# Designing a minibinder for a Bacteroidota HxlR-type protein

Target, an HTH hxlR-type domain-containing protein from Bacteroidota: MKQVVTKRLPAKKSTSSIPLTQCSVIATLKLFATKWKPCILCYLSKKPLRYNELYRIIPNISRKMLSEHLKEMEADAIIMRRVYDKKLQRVEYSLSPKGISLLPLLEQLQNWGLSNIKNVLSIQEMLAVTMVD

Starting design, a 93-residue minibinder: SDDEEELRGFIRNLATVAAKARVSRIKKARGLEGQPFSDEAFERLVQKTSAKVFAMATAEIAAKGGLSKEQVRAIVVRIMRPVVKEEAEKAFN

The predicted pose of the binder on its target:
């Protein structure tokens, strides 16, 4: 017999990912539904930013977490990394066209949250107080 | 009134987020210099800073009246800068 399938996937294990990755909603949420990725998308919607600028403006993010998120977002093609000054080795991150196409979805999520969740701010309000020195 | 309560909630949320952002920058800078502080100290500094900014911002906004949300936000940010500096100096001597 097979083992069983009764065994459940022994799942004893589990580092397993979301089991319904073919669901369009789940697949879309995986692109940005983490603690930090929505914020990164919103900051980059205003202008391209360098790694150290992102590190500075995002509250409580570690360098490890920022680096991991940027790599994942680049691999998902929702941001682009560009060297724009060879002499100074300046690198910027910006939204790709795919990343820009996510912004209307974030706006709809914001509108629902503003109508249904107490004690939240709009994206614009969050950016205005976190991006300034 | 309901309008006053809504405005106070808005100022409170702005002050809290602004304090978290600025205290987070202080924590990161101190960590780079080998002078980290605990999560409890972080939360306490955020709470003290946001409460002081909330009180100061509410007083100024009430005295002016008729301000837009953008103007309220600008007041909170302006007040936050010296208050964060003062409260951090008190916390670390």
């Amino acid at each position: 017999m097979k083992q069983v399938v009764t065994k459940r996937l022994p799942a004893k294990k589990s580092t397993s990912s979301i089991p319904l990755t073919q669901c369009s909603v789940i697949a879309t949420l995986k692109l940005f539904a983490t603690k930090w990725k929505p914020c990164i998308l919103c900051y980059l919607s205003k202008k391209p930013l360098r790694y150290n600028e992102l590190y500075r403006i995002i509250p409580n993010i570690s360098r490890k977490m920022l680096s991991e998120h940027l790599k994942e977002m680049e691999a998902d093609a929702i941001i682009m990394r560009r060297v724009y000054d060879k002499k100074l080795q300046r690198v910027e991150y910006s939204l790709s066209p795919k990343g820009i196409s996510l912004l209307p979805l974030l706006e709809q999520l914001q509108n629902w949250g503003l109508s249904n969740i107490k004690n939240v701010l709009s994206i614009q309000e969050m950016l205005a107080v976190t991006m300034v020195d | 009134s309901d309008d006053e309560e809504e405005l106070r909630g808005f100022i409170r949320n702005l002050a809290t987020v602004a304090a978290k952002a600025r205290v987070s920058r202080i924590k990161k800078a101190r960590g780079l210099e080998g002078q980290p502080f605990s999560d409890e100290a972080f939360e306490r500094l955020v709470q003290k800073t946001s409460a002081k900014v909330f009180a100061m911002a509410t007083a100024e906004i009430a005295a002016k009246g008729g301000l837009s949300k953008e103007q309220v936000r600008a007041i909170v940010v302006r007040i936050m800068r010296p208050v964060v500096k003062e409260e951090a100096e008190k916390a670390f001597n």

The site spans two stretches of the target, Tyr55 to Ile61 and Leu114 to the terminal Asp133, each part helix and part loop. The binder meets them mainly with its first helix, aided by the second and third. Every structure and binding effect here is computed rather than measured. Each round tests a substitution in the binder against the incumbent, the best design so far.

## Round 1

Problem: What does Arg81→Leu do in the third helix?

Solution: It is predicted to diminish binding sharply. Arg81 only grazes target Asp133, and the leucine variant has no reliable pose. So faint a contact does not explain the drop. The starting design remains the incumbent.

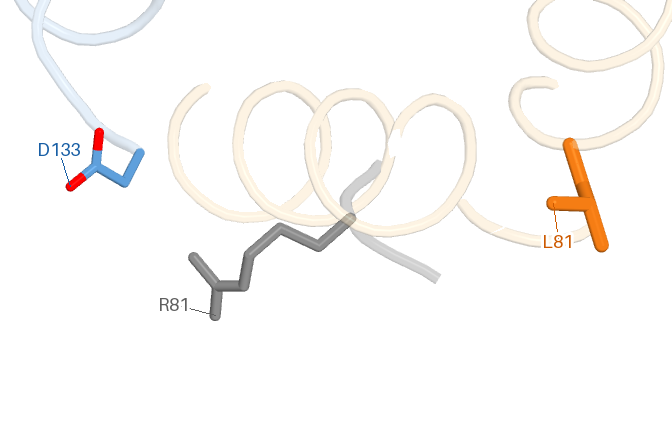
Arg81→Leu overlaid on the earlier pose near target Asp133, with the old side chain gray, the new one orange and target residues blue. Only one of the repeated predictions is pictured each time, with dashes for its possible hydrogen bonds; the text counts only contacts that most of the models share.

## Round 2

Problem: How does Ala21→Arg fare in the first helix?

Solution: Predicted binding is greatly reduced. Ala21 rests against target Thr130, whereas with arginine the model cannot place the binder convincingly. A long, charged side chain probably does not fit here.

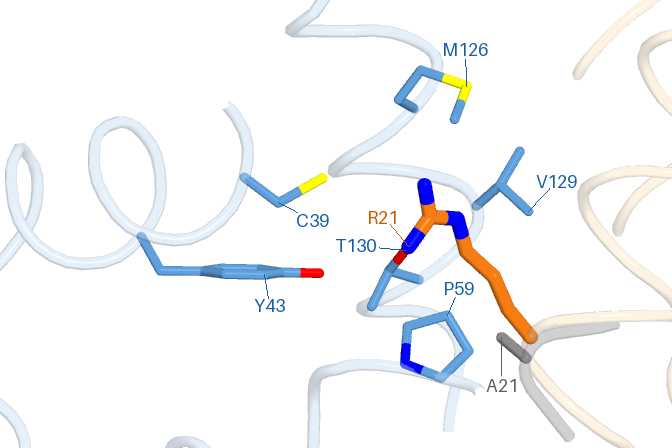
Ala21→Arg among target Cys39, Tyr43, Pro59, Met126, Val129 and Thr130.

## Round 3

Problem: What follows from Val17→Phe, a helical turn earlier?

Solution: Predicted binding is essentially unchanged. The ring keeps valine's contacts with target Leu121, Met126 and Val129 and adds Thr130, but binder Ala21 loses Thr130, among other shifts. Gains and losses may cancel, and Val17 stays.

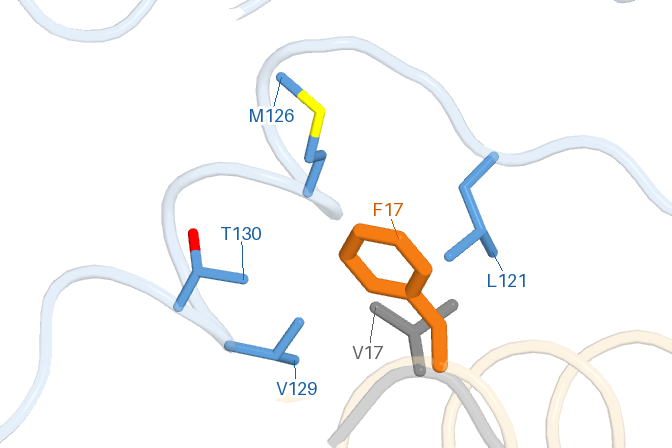
Val17→Phe beside target Leu121, Met126, Val129 and Thr130.

## Round 4

Problem: What is the effect of Arg22→Met in the first helix?

Solution: Predicted binding is reduced. Arg22 lies against target Asp133 and hydrogen-bonds to its backbone. Methionine is also long but cannot donate that bond, which may be why the variant's pose is uncertain.

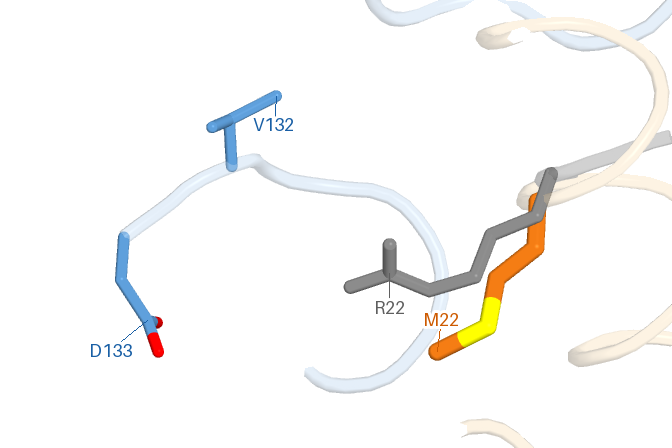
Arg22→Met near target Val132 and Asp133.

## Round 5

Problem: How does the first helix respond to Arg25→Tyr?

Solution: The substitution is predicted to diminish binding. Arg25 sits near the like-charged target Arg56, yet hydrogen-bonds to the backbone of Thr130 and Val132. Tyrosine packs against Arg56, Ile57 and Val132 without those bonds, and binder Arg22 loses its bond to Asp133. Packing seems a poor trade for them.

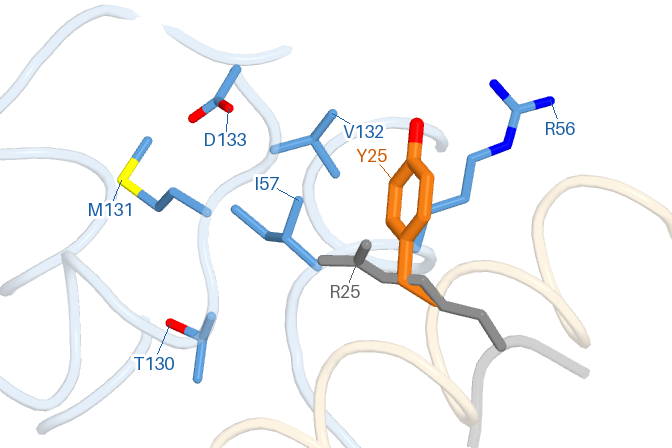
Arg25→Tyr with target Arg56, Ile57 and Thr130 through Asp133.

## Round 6

Problem: What comes of Phe42→Ala in the second helix?

Solution: Predicted binding is reduced. Phe42 touches target Asn60, and the alanine variant yields no dependable pose. The ring may matter for that contact or for supporting the binder's own fold.

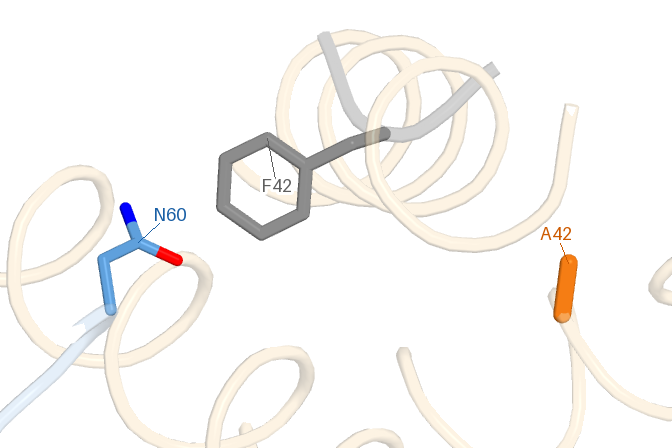
Phe42→Ala overlaid on the earlier pose, by target Asn60.

## Round 7

Problem: What does Glu60→Pro do in the binder's second helix?

Solution: It is predicted to boost binding, and the variant becomes the incumbent. Neither residue makes lasting contact with the target. Elsewhere, binder Glu33 gains a hydrogen bond to target Tyr55, while binder Phe42 leaves target Asn60. Proline often bends a helix and may adjust the binder's shape, but the contacts do not settle the cause.

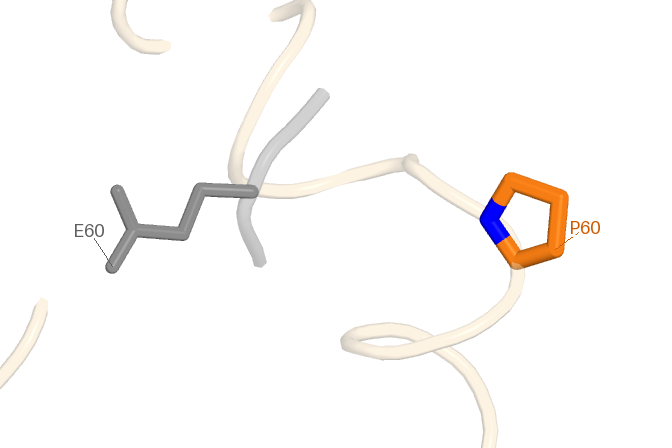
Glu60→Pro with the old binder overlaid on the new pose and no target residue close enough to draw.

## Round 8

Problem: How does Ala21→Val fare in the first helix?

Solution: Predicted binding is about the same. Valine retains the contact with target Thr130 and also reaches Pro59. Modest extra bulk appears to fit without helping, so Ala21 stays.

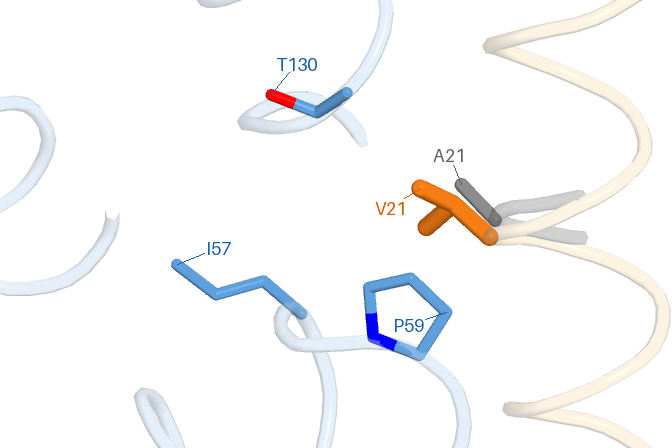
Ala21→Val near target Ile57, Pro59 and Thr130.

## Round 9

Problem: What happens with Arg73→Lys in the third helix?

Solution: Predicted binding is sharply reduced. Arg73 lies against target Glu125, and the lysine variant has no trustworthy pose. Both residues are positive, so arginine's reach or broad guanidinium group probably matters beyond its charge.

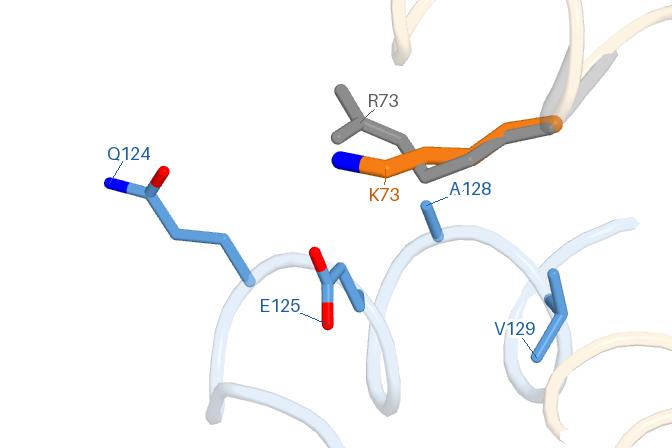
Arg73→Lys beside target Gln124, Glu125, Ala128 and Val129.

## Round 10

Problem: What about Lys28→Arg, late in the first helix?

Solution: It leaves predicted binding essentially unchanged. Lys28 packs against target Tyr55 and hydrogen-bonds to the backbone of Tyr55 and Ile58. Arginine does the same and adds bonds to the Ile61 backbone and Tyr55 side chain, while binder Glu33 loses its bond to Tyr55. Either basic donor seems suitable, and Lys28 stays.

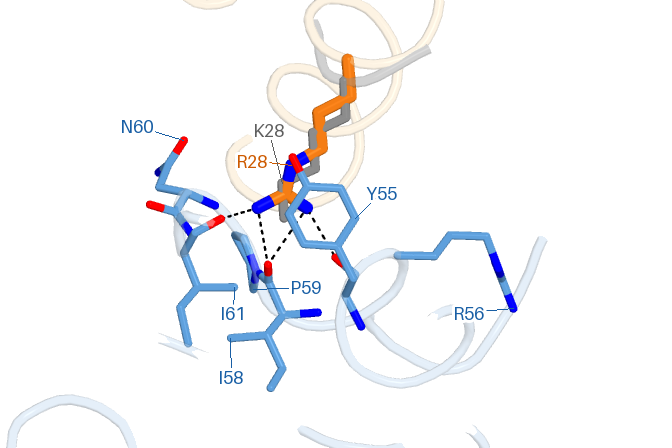
Lys28→Arg with target Tyr55, Arg56 and Ile58 through Ile61.

## Round 11

Problem: What does Arg81→Leu do now that the binder carries Pro60?

Solution: Predicted binding is improved, giving a new incumbent. Leucine exchanges arginine's hydrogen bond to the target Asp133 backbone for hydrophobic packing against Val132. Binder Arg22 gains a bond to the Val132 backbone and binder Leu14 meets Val129, though binder Val17 and Val77 lose Val129. Only Pro60 distinguishes this from round 1, so it may position the helices to make leucine useful.

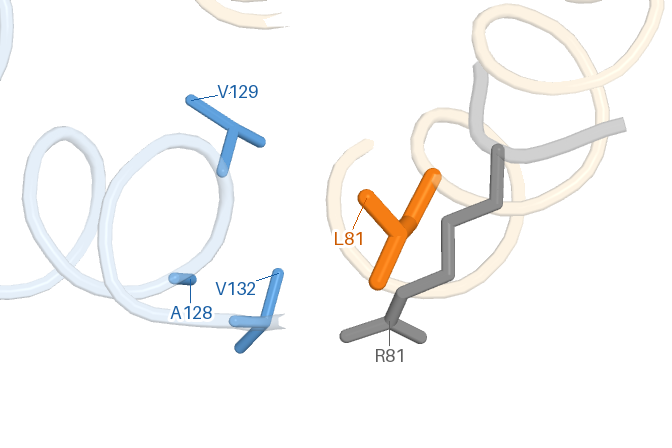
Arg81→Leu near target Ala128, Val129 and Val132, with the old binder overlaid on the new pose.

## Round 12

Problem: What follows from Phe10→Asn, early in the first helix?

Solution: It is predicted to diminish binding. Phe10 covers target Leu121 and Glu125, whereas the smaller, polar asparagine merely brushes Asn119. Binder Asn13, Arg22 and Lys85 also lose bonds to the target backbone, suggesting that the ring steadies the wider interface.

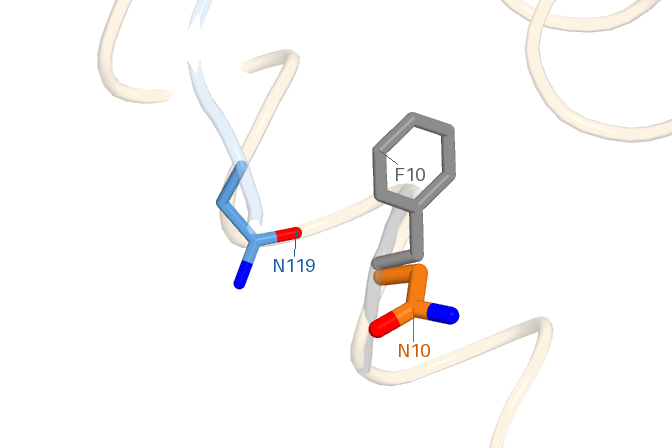
Phe10→Asn by target Asn119, with the old binder overlaid on the new pose.

## Round 13

Problem: How does the charge reversal Arg25→Asp fare?

Solution: Predicted binding is reduced. Aspartate forms a salt bridge with target Arg56, but gives up arginine's bonds to the Thr130 and Val132 backbone and its salt bridge to Asp133 in this incumbent. Holding the target's tail apparently matters more than relieving the repulsion.

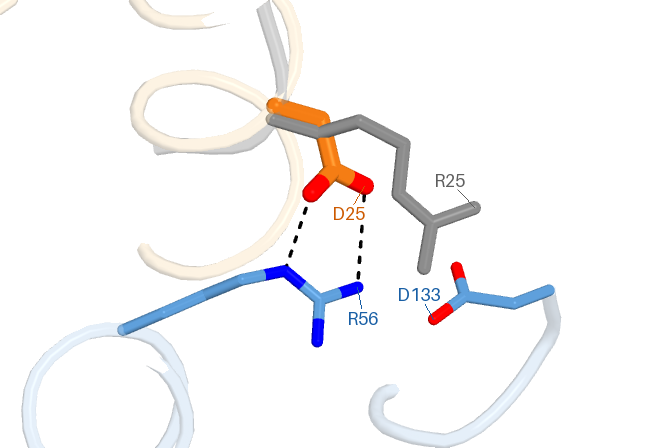
Arg25→Asp with target Arg56 and Asp133, the old binder overlaid on the new pose.

## Round 14

Problem: What is the effect of Lys28→Leu in the first helix?

Solution: A large reduction in binding is predicted. In this incumbent, Lys28 hydrogen-bonds to the backbone of target Tyr55, Ile58 and Ile61. Leucine's side chain has no donor, a likely reason that no clear pose emerges.

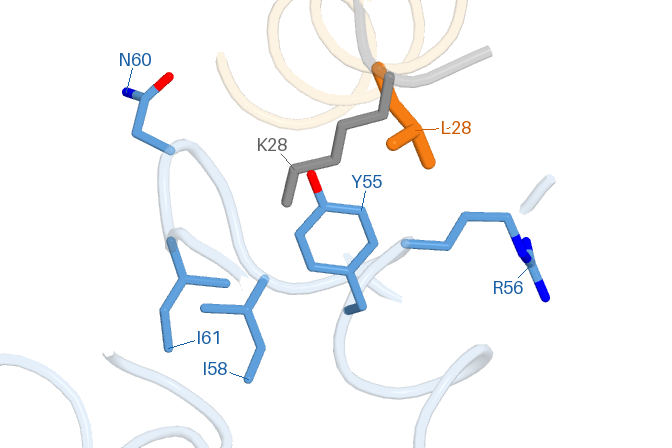
Lys28→Leu overlaid on the earlier pose, near target Tyr55, Arg56, Ile58, Asn60 and Ile61.

## Round 15

Problem: What comes of Asn13→Thr in the first helix?

Solution: It is predicted to boost binding and is carried forward. Threonine keeps the packing against target Asn119 and Leu121 but drops the bond to the Asn119 backbone, and binder Val17 loses target Met126. Its methyl group may suit Leu121, though no new contact accounts for the gain.

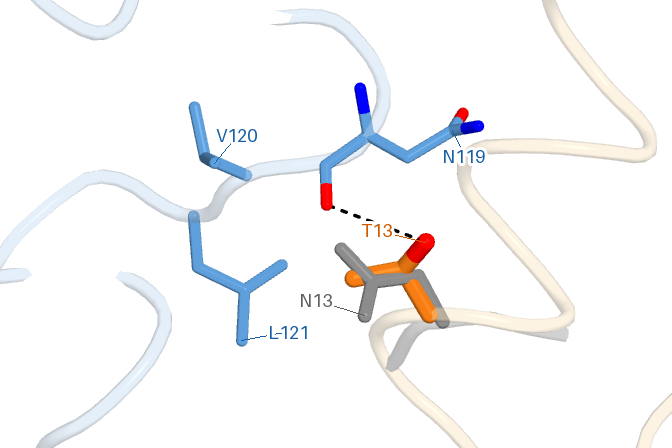
Asn13→Thr beside target Asn119, Val120 and Leu121.

## Round 16

Problem: How does the first helix respond to Arg25→His?

Solution: Predicted binding is reduced. Shorter and mostly neutral, histidine scarcely reaches target Arg56 and Asp133 and makes neither arginine's backbone bonds nor its salt bridge. Binder Arg22 and Lys85 also lose bonds to the tail. As with tyrosine and aspartate, the missing backbone bonds are a plausible cause.

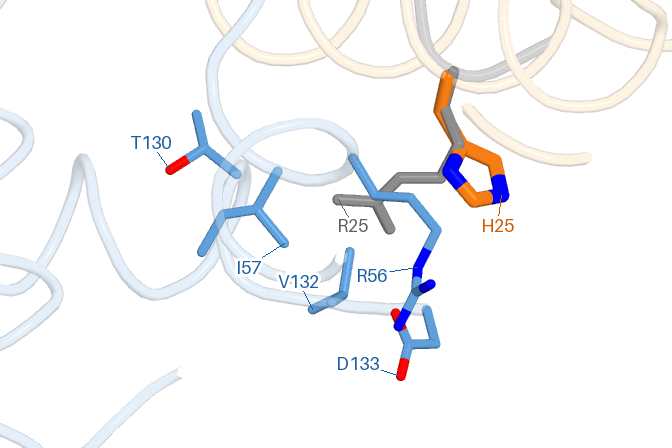
Arg25→His among target Arg56, Ile57, Thr130, Val132 and Asp133.

## Round 17

Problem: What happens with Lys28→Tyr?

Solution: The substitution is predicted to diminish binding greatly. Lys28 bonds to the backbone of target Tyr55 and Ile58, while tyrosine leaves the pose unresolved. A neutral hydroxyl on a rigid ring probably cannot serve these carbonyls as flexible, positive lysine or arginine can.

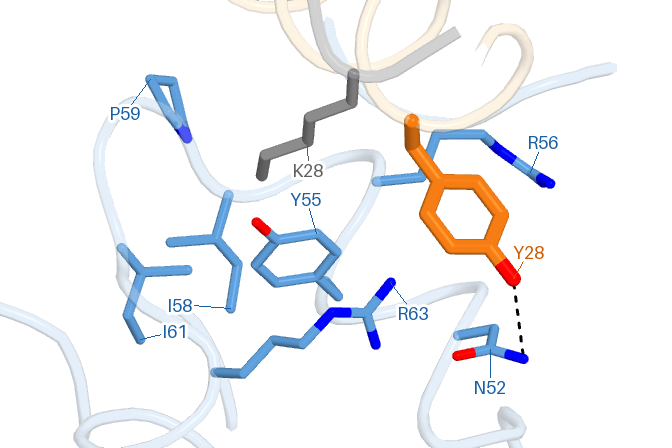
Lys28→Tyr near target Tyr55, Arg56, Ile58, Pro59 and Ile61.

## Round 18

Problem: How does Ala21→Ser fare in the first helix?

Solution: Predicted binding is little changed. Serine touches target Thr130 as alanine does, while binder Arg25 stops packing against target Arg56. Size seems to matter more than polarity here, and Ala21 stays.

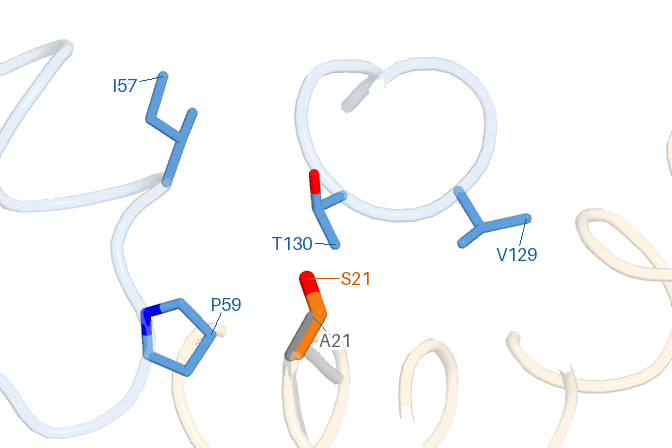
Ala21→Ser near target Ile57, Pro59, Val129 and Thr130.

## The resulting design

The best design overall carries Asn13→Thr/Glu60→Pro/Arg81→Leu. Its predicted binding is greatly improved over the start, and its interface is modelled with confidence.

Final sequence: SDDEEELRGFIRTLATVAAKARVSRIKKARGLEGQPFSDEAFERLVQKTSAKVFAMATAPIAAKGGLSKEQVRAIVVRIMLPVVKEEAEKAFN

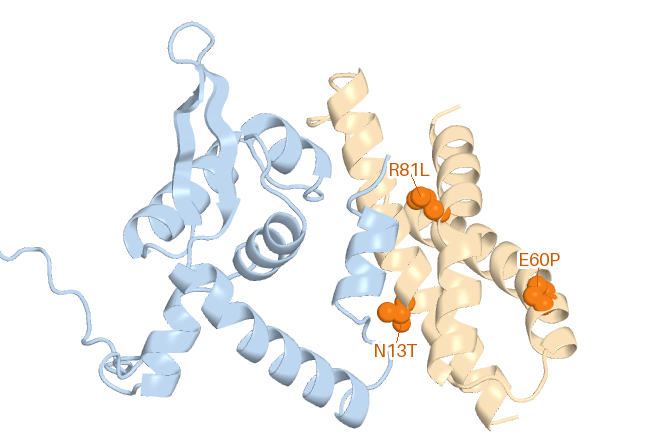
The whole final complex, with the target pale blue, the binder pale orange and side chains that differ from the start as orange spheres.

## What does this target want from a binder?

The predictions favor basic side chains that reach the target's exposed backbone. Binder Arg22 and Arg25 hold the tail from Thr130 to Asp133, and lysine or arginine at binder position 28 engages target Tyr55 and Ile58. Binder Arg73 finishes with a salt bridge to target Glu125 and a bond to the Val120 backbone, and lysine is a poor stand-in. The neutral or acidic replacements tried at 22, 25 and 28 are best avoided, even one that pairs with target Arg56.

The predictions also favor packing along the target's Leu121 to Val132 surface, with a large hydrophobe at binder position 10, threonine at 13, valine or phenylalanine at 17, and a small residue at 21 in preference to arginine. Phe42 is worth keeping, although it is absent from the final interface. Proline at binder position 60 helps from outside the site, and leucine at 81 is favored only in its company.